AF_1993 is an uncharacterized protein from the archaeon Archaeoglobus fulgidus. The site considered here combines a stretch of β-sheet and its adjoining loop with a tyrosine-rich helix near the N-terminus.

Target sequence: NYYYEANYDKELVAYDEGVFNDRVHFTSELLGPGTYRIIAGGTGIVEDIEIIDRSGNVVAKHEDTTNLLYGSSNSFVVRVNYAPPNPGEEYEATIEIYRYVEK

Starting minibinder, 93 residues: SRVRIVIKITADSREEAWRLLEEILRFALELARKLGIFIGYHIKIEDGRFEIEIWVEAEDPEVAEEFAKRLEQLAREIADQMGVKVEITIEVE

Structure prediction before any mutation:
Amino acid sequence: NYYYEANYDKELVAYDEGVFNDRVHFTSELLGPGTYRIIAGGTGIVEDIEIIDRSGNVVAKHEDTTNLLYGSSNSFVVRVNYAPPNPGEEYEATIEIYRYVEK
Amino acid sequence: SRVRIVIKITADSREEAWRLLEEILRFALELARKLGIFIGYHIKIEDGRFEIEIWVEAEDPEVAEEFAKRLEQLAREIADQMGVKVEITIEVE
């Protein structure tokens, strides 16, 4: 997004990648309050991106995007669920999480 | 209690829409801090529409309703000053 990028710097706070052949999930560390860009990718299926509060409750679930602009005034955890494109098929899964900070 | 506020922004330019969105978010975060509540938000940009969805989790439903009322009032006031159109929906869950 041009306008948000022009006024804020991005700080990479989580990155992971791997090759899998079954369902897997990525779960972040506890992220502090702020606005984040969460990008889930790879060659597999990204089933959803879940936002989990400090008590372990799923407070938001996003099934229609792999590039999410989300924020909170509280701490939260991001969980991304991946599946193979076909049963048993090898696939890559990636996750990038950036925090926006004011320039 | 959970209250959800959806603000859809239609403006003459993306810059005006972003400016209004940033002012709304700044106010929402400060108001949440003052009221001692937590909020979450999702920013959506699809087909030229700017939308921010804000939800409040507060134990006291009166505080959540106060947040929603004050946020709506501010958003409409700023939008009017800027000549920007907003549609605001408040849902109580």

All structures were computed, and each swap's effect was inferred from the predicted interface rather than measured.

In the starting model, the binder's second strand paired with the target's sheet, with binder I39, Y41 and I43 making backbone hydrogen bonds to target S73, G71 and L69, respectively. On the binder's first helix, R14, W18 and E22 lay against target Y3, Y4 and Y8. This design served as the current lead for the first comparison.

The first candidate, R14D+Y41T, ranked far worse. Binder R14 had rested on target Y3, while binder Y41 had hydrogen-bonded to target T35 and lain across T35, G71 and S72. Threonine probably could not fill the ring's space, but the model gave no reliable placement for the binder, and neither swap could be blamed alone.

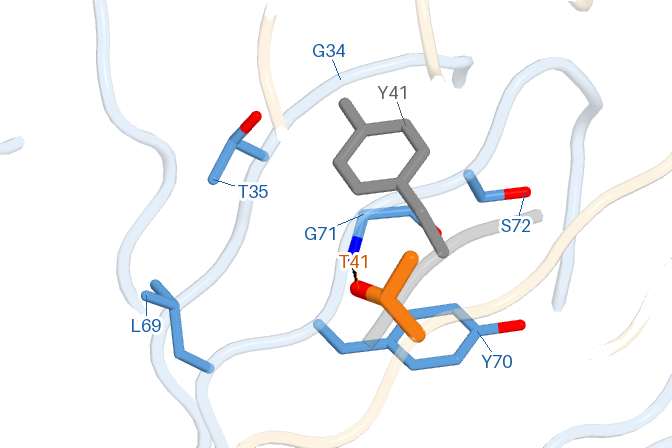
Y41T is shown near target G34, T35, G71 and S72, with the old side chain gray, the new one orange and target residues blue. These views use one predicted model apiece and draw its polar contacts as dashes; the text follows the consensus of the predictions, so the two can differ.

With R14S alone, predicted binding was essentially unchanged. Serine made no lasting contact with the target, but binder E15 and R19 took over at target Y3, perhaps compensating. The arginine therefore looked dispensable, although the swap was not kept.

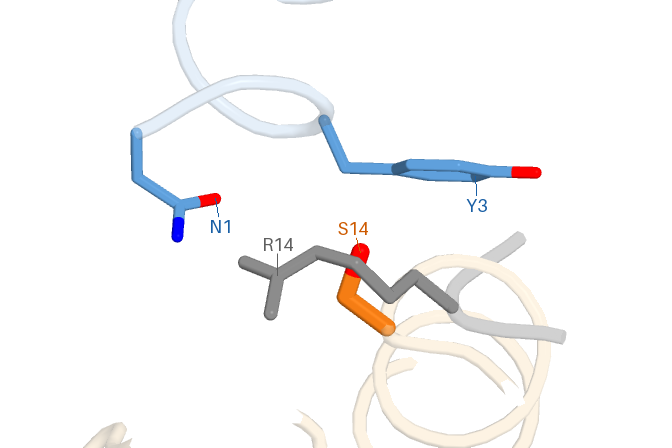
R14S is shown beside target N1 and Y3.

R2Y, on the binder's first strand, was predicted to be tolerated, with no real gain. The arginine's hydrogen bond to the backbone of target V59 gave way to a glancing touch from tyrosine, while binder R14 and W18 picked up contacts with the target's own Y2. These changes may have balanced out, and the starting design remained the current lead.

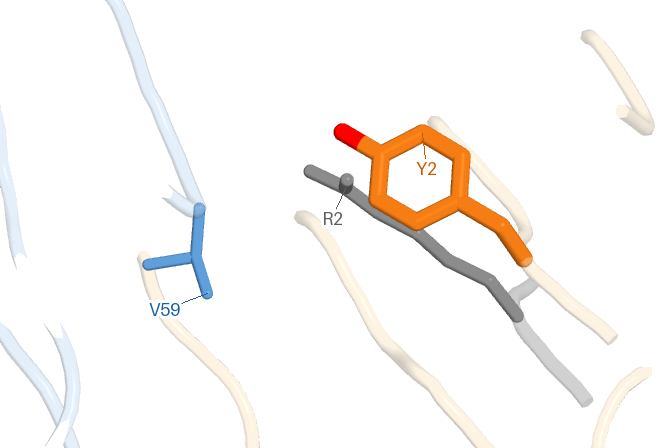
R2Y is shown next to target V59.

R14P+G40R ranked far better and became the current lead. Proline gave up the steady contact with target Y3. On the pairing strand, glycine had only brushed target Y70, G71 and S72, whereas arginine lay against V59 and Y70 and hydrogen-bonded to the latter; binder W55 lost its own contact with that ring. Arginine's long aliphatic stem suits such a surface, making it the likelier source of the gain, though the swaps were not separated.

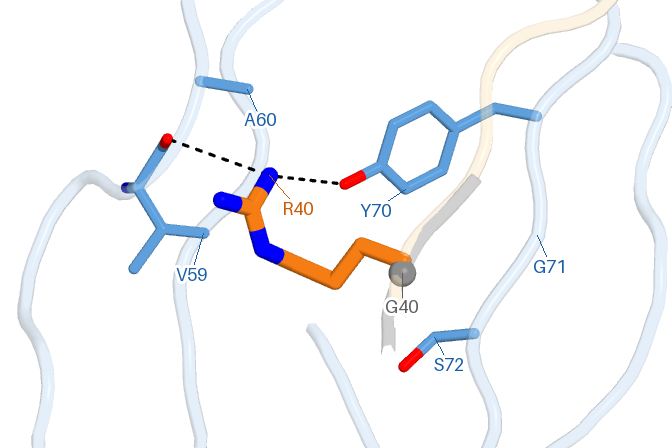
G40R is shown with target V59, A60, Y70, G71 and S72.

R40G+I43D was predicted to impair binding severely, and was discarded. It removed the arginine from target V59 and Y70 and put a carboxylate where isoleucine had touched target L69. Burying a charge against leucine is generally costly, but with both changes present and no dependable model of the complex, their shares were unclear.

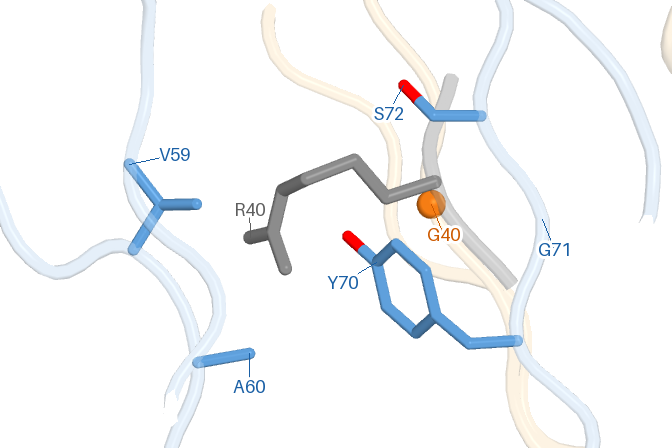
R40G is shown against target V59, A60 and Y70 through S72.

The candidate I39Y+R40G also ranked far below the current lead, and could not be placed with confidence. Binder I39 had used its backbone to hydrogen-bond with target S72 and S73. Tyrosine could in principle do the same, so its bulk may have disturbed the pairing, or losing the arginine's contacts may have been enough.

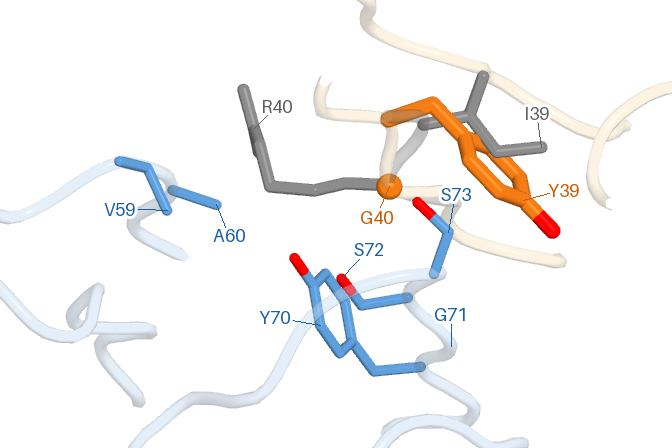
I39Y+R40G is shown with target V59, A60 and Y70 through S73.

H42L, on the same strand, was predicted to improve binding greatly and was carried forward. Histidine had touched target H62 and L68; leucine touched only L68, plausibly a better match between two nonpolar side chains. Contacts also grew at the target helix, where binder W18 reached N7 and binder I45 met Y3 and Y4, so the benefit may not have been purely local.

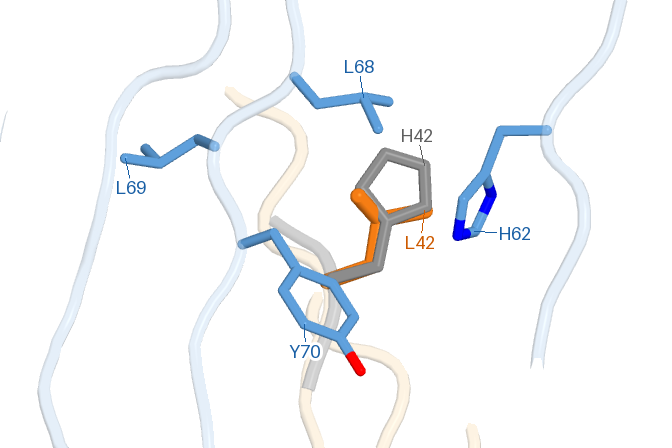
H42L is shown among target H62, L68, L69 and Y70.

Predicted binding was sharply reduced by I43V. In the current lead, isoleucine touched both Y4 on the target helix and L69 on the target strand. Valine kept the backbone bond and packing at L69 but no longer reached Y4, and binder W18 slipped off target N7 and Y8. Isoleucine's extra carbon apparently helped bridge the two parts of the site, and it stayed.

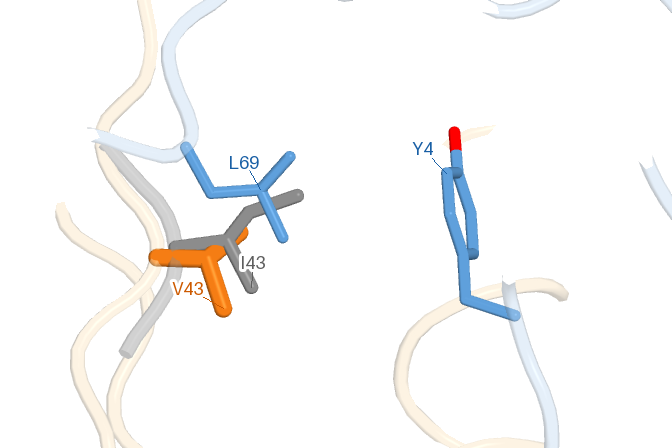
I43V is shown with target Y4 and L69.

On the binder's first helix, W18M ranked slightly worse and was set aside. Tryptophan had covered target Y3, Y4, N7 and Y8, while methionine retained only Y3 and Y4. Binder E22 also moved its hydrogen bond from target Y8 to N7. A flexible chain seemed a passable but poorer substitute for a ring among these tyrosines.

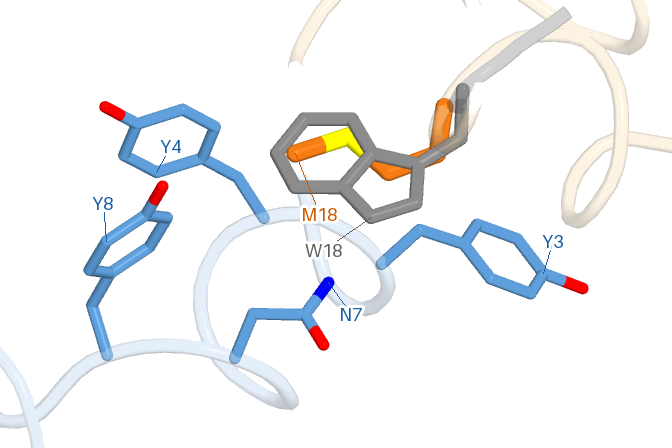
W18M is shown facing target Y3, Y4, N7 and Y8.

L25S was predicted to destabilize the complex and was not adopted. The leucine had only grazed target Y4 and T35, and serine still grazed T35, so direct contacts explained little. The binder shifted, however, and its W18 left target Y3 and N7 while its E22 lost the hydrogen bond to target Y8. Leucine may have helped hold the binder's helix in position.

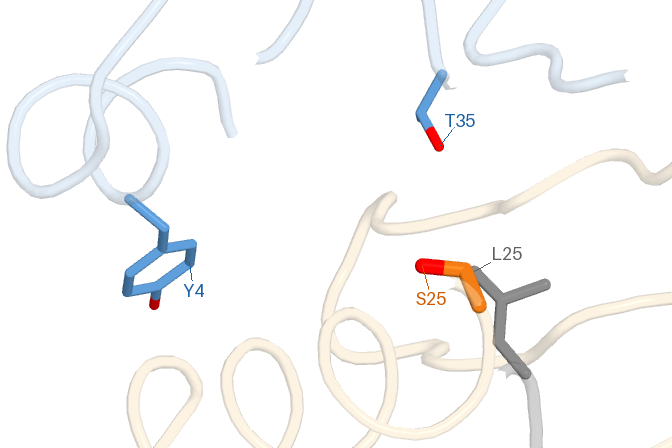
L25S is shown near target Y4 and T35.

W18F ranked slightly better, making it the current lead. Phenylalanine preserved the contacts with target Y3, Y4 and N7 and gave up Y8. The contacts alone did not account for the small gain, though a more compact ring may have fitted more easily among the tyrosines.

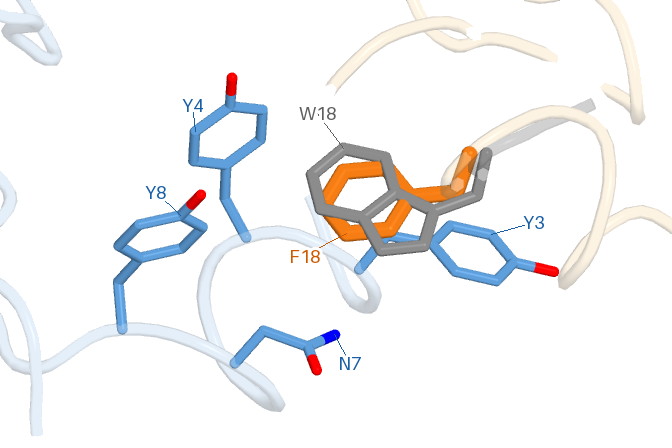
W18F is shown alongside target Y3, Y4, N7 and Y8.

At the same position, F18I was predicted to be damaging, so phenylalanine stayed. Isoleucine held on to target Y3 but lost Y4 and N7, and binder E22 let go of target Y8. Together with the methionine result, this suggested that a flat aromatic face offered something that hydrophobicity alone did not.

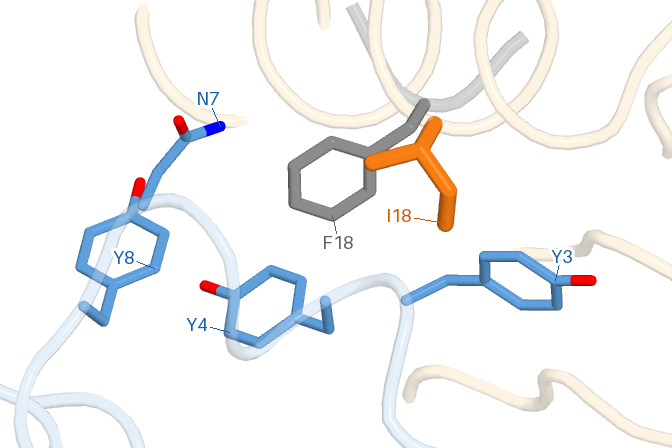
F18I is shown beside target Y3, Y4, N7 and Y8.

Back on the pairing strand, R40T slightly reduced predicted binding and was dropped. Arginine had spanned target V59 and Y70, whereas the shorter threonine touched Y70 and S72. Binder L42 also moved from target L68 to H62. The penalty may have been small because threonine favors strands and, unlike glycine, still offered the target's Y70 a side chain.

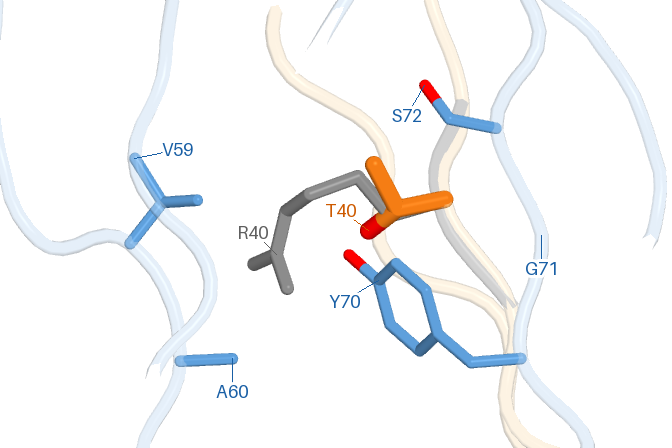
R40T is shown among target V59, A60, Y70, G71 and S72.

Y41V ranked far worse than the current lead, with no trustworthy arrangement of the complex. The tyrosine had hydrogen-bonded to target T35 and the backbone of G34 while lying over T35, G71 and S72. Valine, like the threonine tried earlier, lacks the ring and the reach, which probably explained the loss. Here no second swap clouded the comparison.

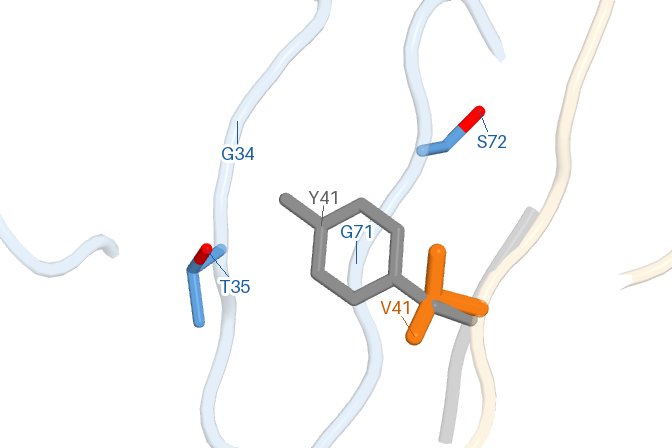
Y41V is shown with target G34, T35, G71 and S72.

The best design overall carried R14P+W18F+G40R+H42L. It ranked far better than the start, and its interface was predicted with confidence.

Final sequence: SRVRIVIKITADSPEEAFRLLEEILRFALELARKLGIFIRYLIKIEDGRFEIEIWVEAEDPEVAEEFAKRLEQLAREIADQMGVKVEITIEVE

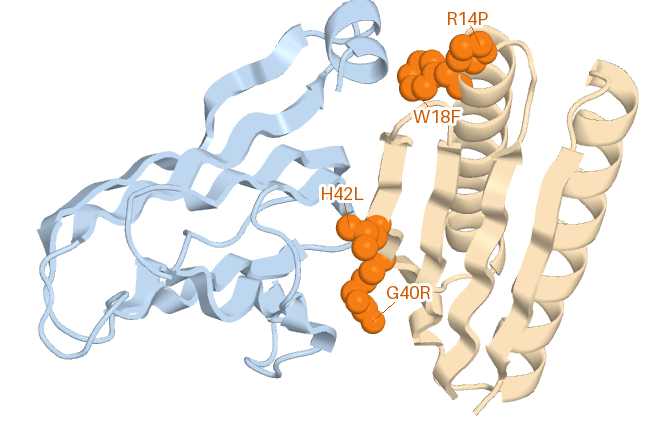
The whole final complex is shown with the target pale blue, the binder pale orange and side chains that differ from the start as orange spheres.

The predictions favored a binder that paired a strand with target L69 through S73 while also covering the target's tyrosine-rich helix. Along that binder strand, they preferred tyrosine at 41 to reach target G34 and T35, leucine at 42 against target L68, and isoleucine at 43 to bridge target Y4 and L69. Binder position 40 appeared to need a side chain against target Y70, with arginine slightly ahead of threonine, while I39 contributed through its backbone.

On the binder's helix, the predictions favored an aromatic residue at 18, phenylalanine narrowly over tryptophan, and leucine over serine at 25; positions 2 and 14 looked more permissive. The changes to avoid were shortening binder residues 41 or 43, removing the ring at 18 and making 25 small and polar. Glycine at 40, aspartate at 14 or 43 and tyrosine at 39 were also suspect, though the evidence against them came only from combined swaps.